# Substitutions in a minibinder against a Lactobacillus DUF1828 protein

The starting design is a 66-residue minibinder of two helices, both lying against a DUF1828 domain-containing protein from Lactobacillus.

Target: MFDNSLFDVLSSSWNNWKDDDIAIKPYEENEYIVLTNRVNGLNDGISFYLTLNDDGTYSLTDKILTSYLVDSQITNIRPLMNDLARMAAEYGVLIANQGAFVNNGIGLSNLNSAVQNFAELLDNVVDYAQLNAR

Starting binder: SEKAWKNLMKKFEDYKKADANLDEAIKKLKGRKDMKEVHKEFRNWLEALRQLHQAYEDYLEALANQ

Co-folded model of the target and the binder:
Amino acid sequence: MFDNSLFDVLSSSWNNWKDDDIAIKPYEENEYIVLTNRVNGLNDGISFYLTLNDDGTYSLTDKILTSYLVDSQITNIRPLMNDLARMAAEYGVLIANQGAFVNNGIGLSNLNSAVQNFAELLDNVVDYAQLNAR
Amino acid sequence: SEKAWKNLMKKFEDYKKADANLDEAIKKLKGRKDMKEVHKEFRNWLEALRQLHQAYEDYLEALANQ
């Protein structure tokens, strides 16, 4: 006897459970939380937010969480911001007000790679801060 | 076998509990920056999902050996 919901869970997660264990869960209206299996140098799981925009593109942001973690647990982030902005720019990511990392205007065909790249960037930001902590 | 099927259904129930716990942790977040509970429940969710897939593979193997 097959349970259709069981098969749906197995088929939708079949390829992801081996290498890319990611959950994308509703959070707010048109906004999702992205939970990745990636862990940063503070031993914290890397997560961020995904928005479906009115024009059908996607945006990613950490809502300042990474800058907050650096500032509260590693070192004052202000002296690092120019370096971090250059690092983020290599990923097509901007640092907005108060240190939020933001990637806007992502098309559906690029979404999977953009999510992976955003997680990598946030991991590298923490590593950079740890290496450059005074 | 019947044992493998029952274990598979148990792991599916465990997955549903882990999924509900994760959803609840996300709702409690409410814009806060303390992500510890969400990340803890996500790891439990991943483990439950891994065990579910393993139980499914075990069930298929048991069927093939009948």
């Amino acid at each position: 006897m097959f349970d259709n919901s069981l098969f749906d869970v197995l088929s939708s997660s079949w390829n992801n459970w081996k290498d890319d264990d990611i959950a994308i869960k509703p959070y707010e209206e048109n906004e999702y939380i992205v939970l990745t299996n990636r862990v940063n140098g503070l031993n914290d799981g890397i997560s961020f937010y995904l928005t479906l925009n009115d024009d059908g593109t996607y945006s990613l942001t950490d809502k300042i969480l990474t800058s907050y973690l650096v500032d509260s647990q590693i070192t004052n982030i202000r002296p690092l911001m120019n370096d971090l902005a250059r690092m983020a720019a290599e990923y097509g990511v901007l640092i907005a007000n108060q240190g939020a990392f933001v990637n806007n205007g992502i098309g559906l065909s690029n979404l999977n790679s953009a999510v992976q790249n955003f997680a990598e960037l946030l991991d590298n930001v923490v590593d950079y801060a740890q290496l450059n902590a005074r | 076998s019947e044992k493998a099927w029952k274990n598979l259904m148990k792991k599916f129930e465990d997955y549903k509990k882990a999924d509900a716990n994760l959803d609840e942790a996300i709702k409690k977040l409410k814009g806060r920056k303390d992500m510890k509970e969400v990340h803890k429940e996500f790891r439990n969710w991943l483990e439950a999902l891994r065990q579910l897939h393993q139980a499914y593979e075990d069930y298929l193997e048991a069927l093939a050996n009948q």

Binder helix 1 runs from the target's N-terminal residues to the strands bearing K25 and Y27. Helix 2 covers target L35, A23 and L10. All structures, and all judgments of whether binding rises, falls or holds, are computed rather than measured. Each mutant is built on the incumbent, the best design so far, and substitutions always refer to the binder.

## 1. M35K and H53F

In helix 2, M35 contacts target L65, while H53 lies against target L10, W14 and W17 and hydrogen-bonds to S13. Following these substitutions, the complex is predicted to be more stable, and the mutant becomes the incumbent. K35 hydrogen-bonds to target S47 and rests on Y49; F53 keeps L10. Either the added polar bonding or a more hydrophobic partner for L10 could be responsible.

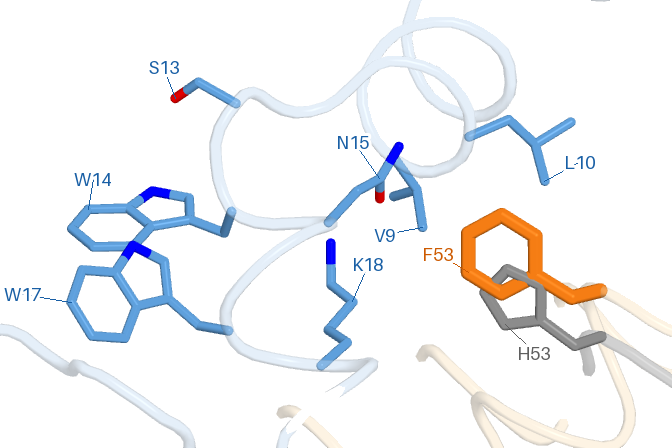
H53F near target L10, S13, W14 and W17, with the old side chain gray, the new one orange and target residues blue. Dashes in these pictures mark polar contacts in a single prediction; a bond that most other predictions lack is treated as absent in the text.

## 2. F42I and Y59H

Helix 2 residue F42 sits among target I22, A23, L35, T36 and N37, and Y59 touches target F2. From what the model says, the pair likely diminishes binding greatly. No reliable pose emerges. Isoleucine may be too small to replace the ring, though Y59H could contribute.

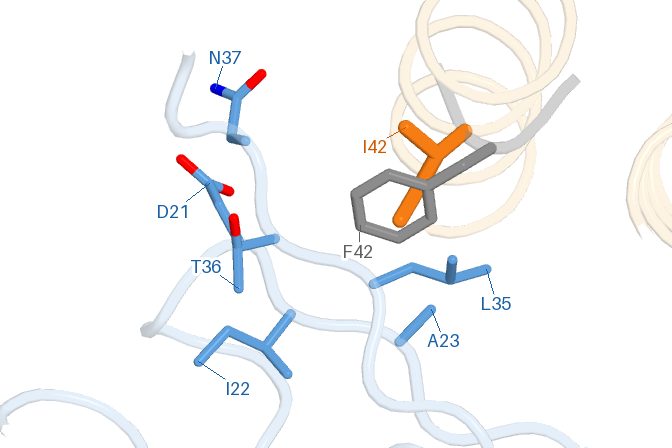
F42I with target I22, A23, L35 and T36.

## 3. F12L, D23N and R50K

In helix 1, F12 contacts target S5 and L6, and D23 forms a salt bridge with target K25. R50, in helix 2, grazes target D21. Set against the incumbent, this mutant is a stronger predicted binder and replaces it. L12 retains its partners, N23 hydrogen-bonds to K25, and K50 forms a salt bridge with D21. Binder K16 also bonds to target S5. The new charge pair plausibly helps, but its effect is not isolated.

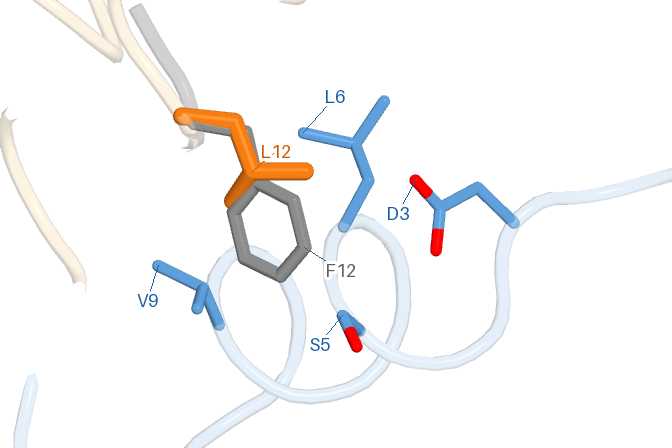
F12L with target S5, L6 and V9.

## 4. F42R and L46E

F42 occupies the site around target A23 and L35, and L46, a turn away, touches target D21. With these substitutions, predicted binding is far down against the incumbent. The model cannot place the binder with confidence. A charge in a largely nonpolar site and an acid beside D21 are both plausible causes.

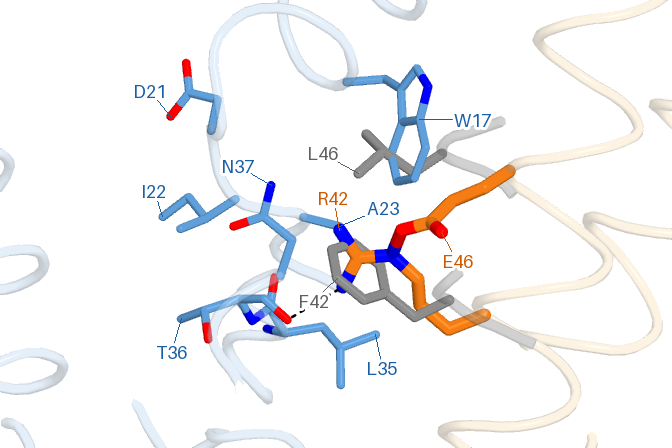
F42R and L46E with target D21, I22, A23 and L35.

## 5. L29F, L49V and K50A

Loop residue L29 contacts target Y27; in helix 2, L49 touches target K18 and K50 pairs with D21. According to the prediction, the mutant binds worse than the incumbent. F29 keeps Y27, but V49 and A50 have no persistent partner, presumably being too short to reach.

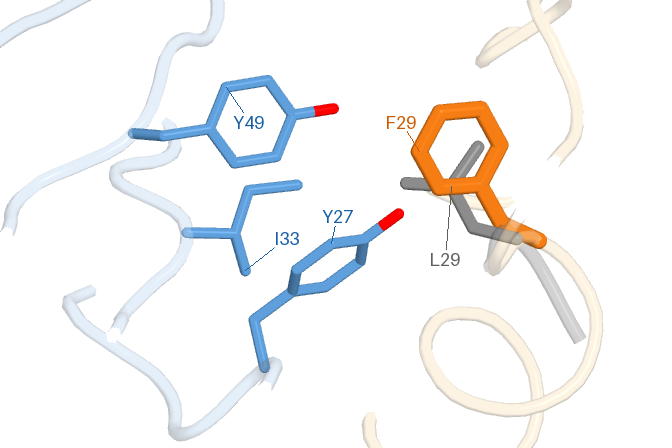
L29F with target Y27, I33 and Y49.

## 6. K16S and F53E

K16, in helix 1, hydrogen-bonds to target S5, and F53 lies against target L10 and K18. Following the substitutions, the modelled complex is less stable. S16 loses its bond, while E53 keeps both contacts and adds a salt bridge with K18. That bridge may not repay the lost bond and the placement of a charge against leucine.

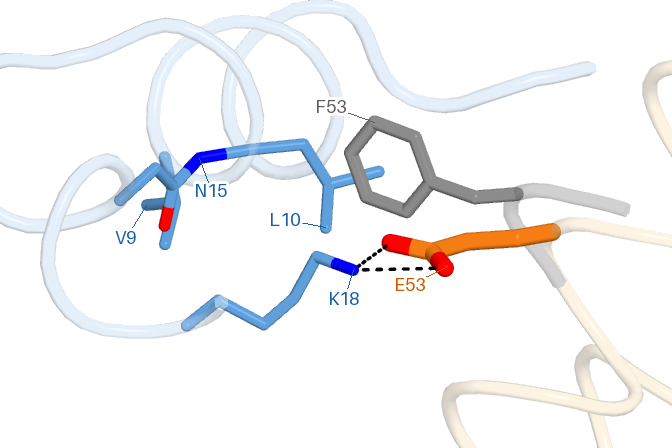
F53E with target L10 and K18.

## 7. L29H, L46N and L52Y

These binder leucines contact target Y27, D21 and V9, respectively. The model indicates that replacing them likely diminishes binding. The pose changes: H29 has no stable contact, N46 bonds to target D44, and Y52 reaches target K25, P26 and I33. Because the whole binder moves, individual effects cannot be separated.

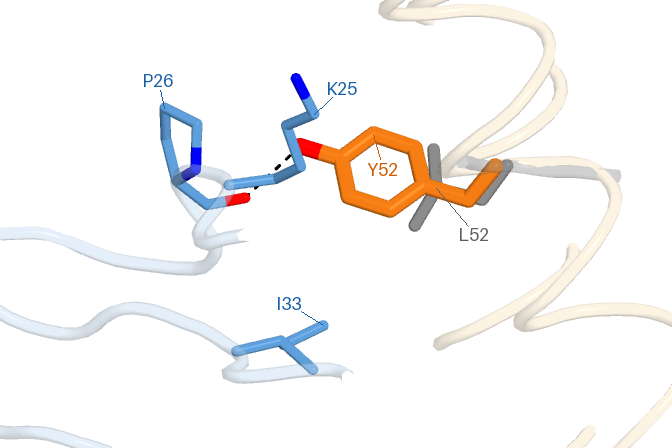
L52Y with target K25, P26 and I33, the old binder overlaid on the new pose.

## 8. L12Q, K33R and L46F

L12 contacts target S5 and L6, K33 in helix 2 touches target L65 and Y68, and L46 meets D21. Set against the incumbent, the mutant is a much weaker predicted binder. Q12 turns to the backbone of target M1 and D3, R33 adds a bond to Y68, and F46 adds target W14. Helix 1 loses contacts with target S5, L6 and V9, which may outweigh these gains.

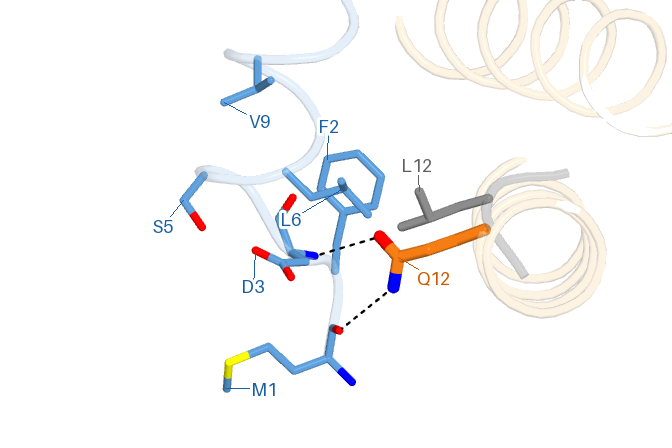
L12Q with target M1, D3, S5 and L6.

## 9. R43W and F53N

In helix 2, R43 only brushes target N37, whereas F53 covers target L10 and K18. With this pair, computed binding drops sharply. W43 contacts target N37 and V39, but N53 engages nothing consistently. Losing the ring over L10 is a likely cost.

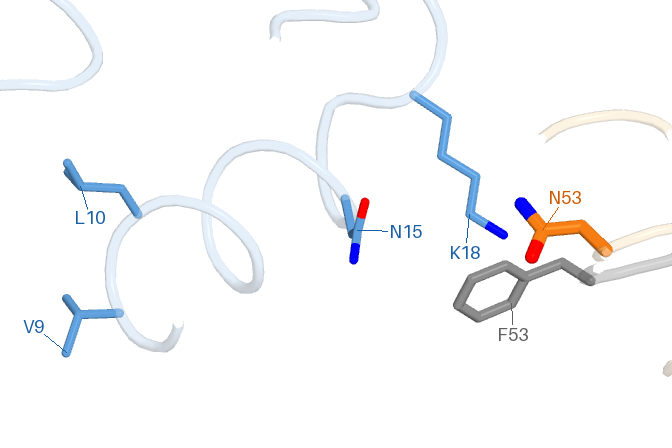
F53N with target L10 and K18.

## 10. M9L and K16F

In helix 1, M9 is in marginal contact with target D3 and L6, and K16 bonds to S5. According to the prediction, the mutant binds worse than the incumbent. L9 meets target F2, and F16 rests on S5 and V9. As with serine, the lysine's hydrogen bond is lost, which may contribute, as may binder K30 leaving target Y27 and E28.

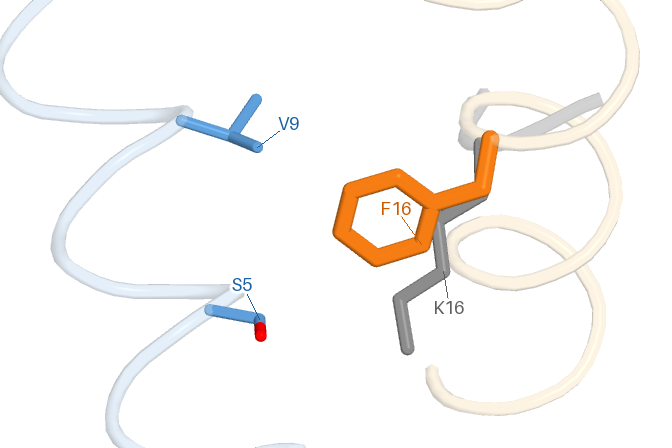
K16F with target S5 and V9.

## 11. H39F and N44K

H39, in helix 2, lies against target L35, G45, I46 and S47, hydrogen-bonding to the G45 backbone and S47. N44 has no regular partner. Following the substitutions, the complex is predicted to be more stable, and this mutant becomes the incumbent. F39 keeps the packing without the bonds, and K44 remains unengaged. Binder R32 gains a salt bridge with target D44, while the binder's loop loosens from Y27. The site at position 39 appears to suit a nonpolar ring, although N44K could act indirectly.

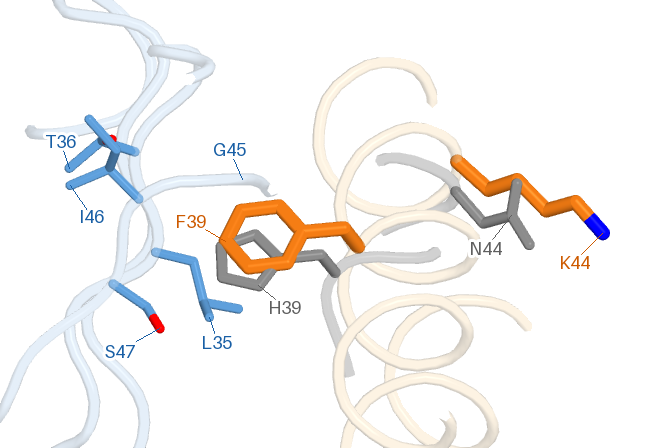
H39F and N44K with target L35, G45, I46 and S47.

## 12. Y15V and R32K

Y15, in helix 1, contacts target V9. R32, early in helix 2, pairs with target D44, touches L69 and bonds to Q73. The model suggests that these substitutions greatly diminish binding. V15 scarcely reaches V9, and K32 holds none of arginine's partners. Charge alone seems insufficient without the broad guanidinium group.

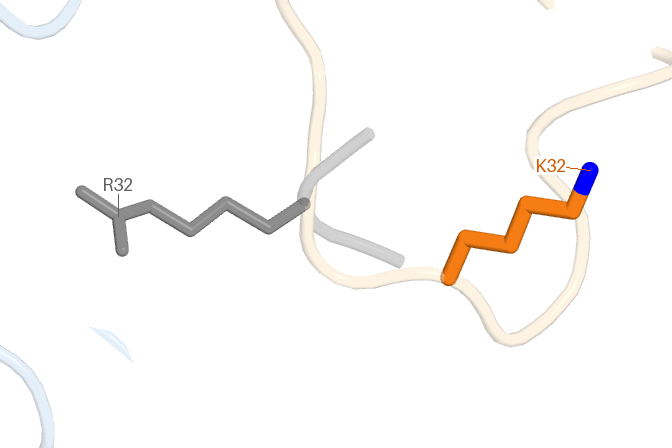
R32K, the old binder overlaid on the new pose, with no target residue near enough to draw.

## 13. N23D, F42Y and Y56H

N23 bonds to target K25, F42 contacts target I22, A23, L35 and T36, and Y56, in helix 2, touches target L10. Set against the incumbent, this is a far weaker predicted binder. D23 restores the original salt bridge, and H56 retains L10. Y42 bonds to the backbone of target D21 and N37 but loses I22, so its hydroxyl may displace the ring.

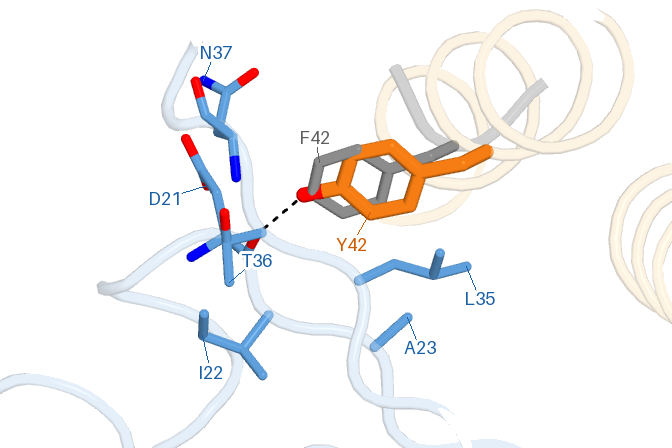
F42Y with target D21, I22, L35 and N37.

## 14. L29F and L46I

L29 lightly touches target Y27, I33 and Y49, while L46 contacts target K18 and D21. With these substitutions, predicted binding is down. F29 settles on Y27 and binder K30 pairs with target E28, but I46 loses K18 and binder R32 loses its bridge to D44. The loop's gains apparently do not offset the losses in helix 2.

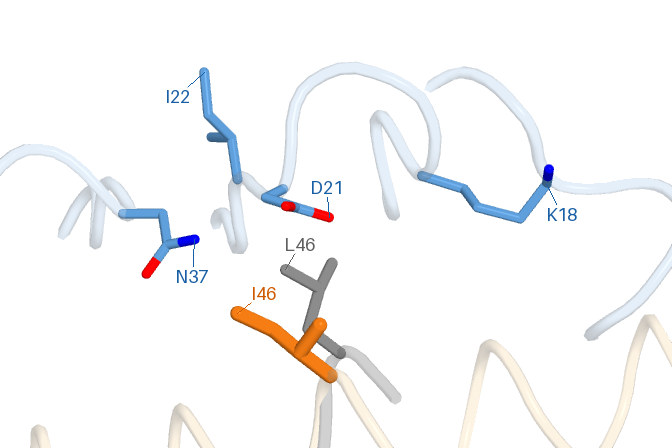
L46I with target K18 and D21.

## 15. L12F, R32V and K36L

L12 contacts target S5 and L6, R32 engages target D44, L69 and Q73, and K36, in helix 2, has no consistent contact. According to the prediction, the mutant binds far worse. F12 keeps the same partners, while neither V32 nor L36 engages the target. Loss of the arginine is again a plausible cause.

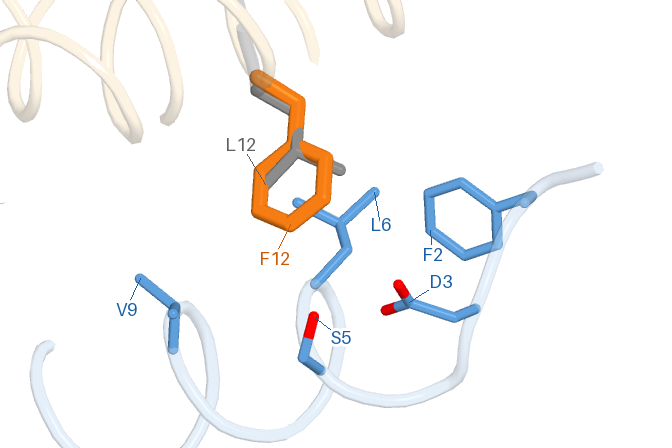
L12F with target S5, L6 and V9.

## 16. L8M and L12M

Both helix 1 leucines contact target L6, and L12 also touches S5. Following the substitutions, the modelled complex is much less stable. Both methionines keep L6, and M12 trades S5 for target V9. Local contacts do not explain so large a drop, although binder L46 and L49 also lose target K18.

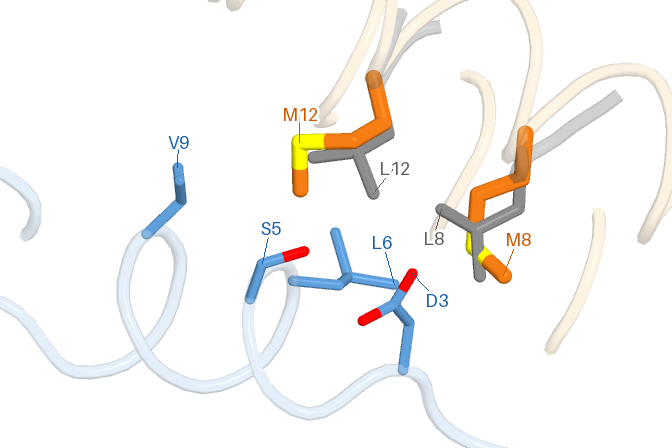
L8M and L12M with target S5, L6 and V9.

## 17. K50Q and Y56I

K50 rests on target K18 and pairs with D21, and Y56 contacts target L10. From what the model says, the substitutions likely diminish binding substantially. I56 retains L10, but Q50 merely skims target W17. As with alanine, removing the positive charge near D21 probably contributes.

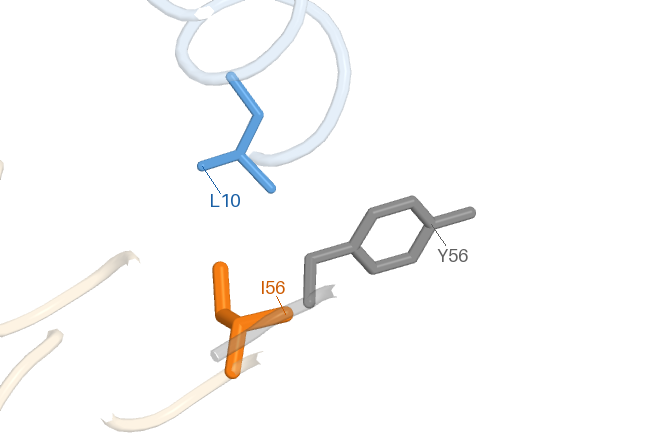
Y56I with target L10.

## 18. L22E and F53V

L22, in helix 1, touches target K25, and F53 contacts target L10 and K18. Set against the incumbent, the mutant is a much weaker predicted binder. No dependable pose is found. Valine may cover L10 poorly, but an effect of E22 cannot be excluded.

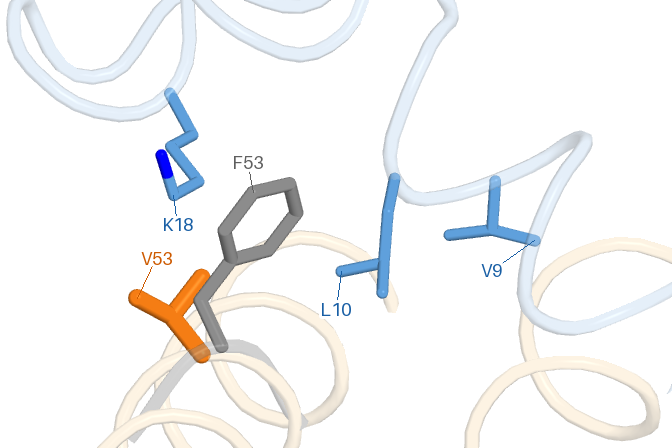
F53V with target V9, L10 and K18, the mutant overlaid on the earlier design's pose.

## Final design and target preferences

Mutant 11 is the best design, with a confidently modelled interface and far stronger predicted binding than the start. It carries F12L, D23N, M35K, H39F, N44K, R50K and H53F.

Final binder: SEKAWKNLMKKLEDYKKADANLNEAIKKLKGRKDKKEVFKEFRKWLEALKQLFQAYEDYLEALANQ

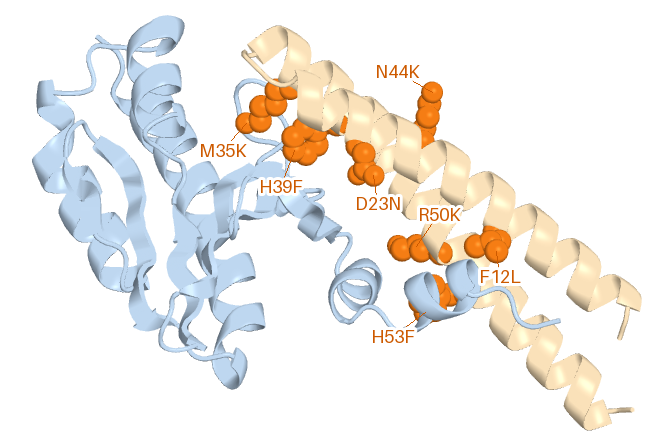
The final complex, with the target pale blue, the binder pale orange and the changed side chains as orange spheres.

Although no substitution was tested alone, the predictions favor a nonpolar face along helix 2. Phenylalanine suits binder position 39 against target L35 and I46, position 42 against I22, A23 and L35, and position 53 against L10, with Y56 alongside. Binder L46 and L49 cover target K18, while binder L8, L12 and Y15 cover target L6 and V9.

Around this face, the predictions favor long polar side chains: arginine at position 32 for target D44 and Q73, lysine at 35 for S47, and lysine at 50 for D21. Binder D19 and N23 complement target K25.

They disfavor replacing F42 even with tyrosine, putting small or polar residues at 53, exchanging the leucines at 12 and 46, and removing R32 or the charge at 50. Extra hydrogen bonds or loop contacts generally do not compensate when these positions are disturbed.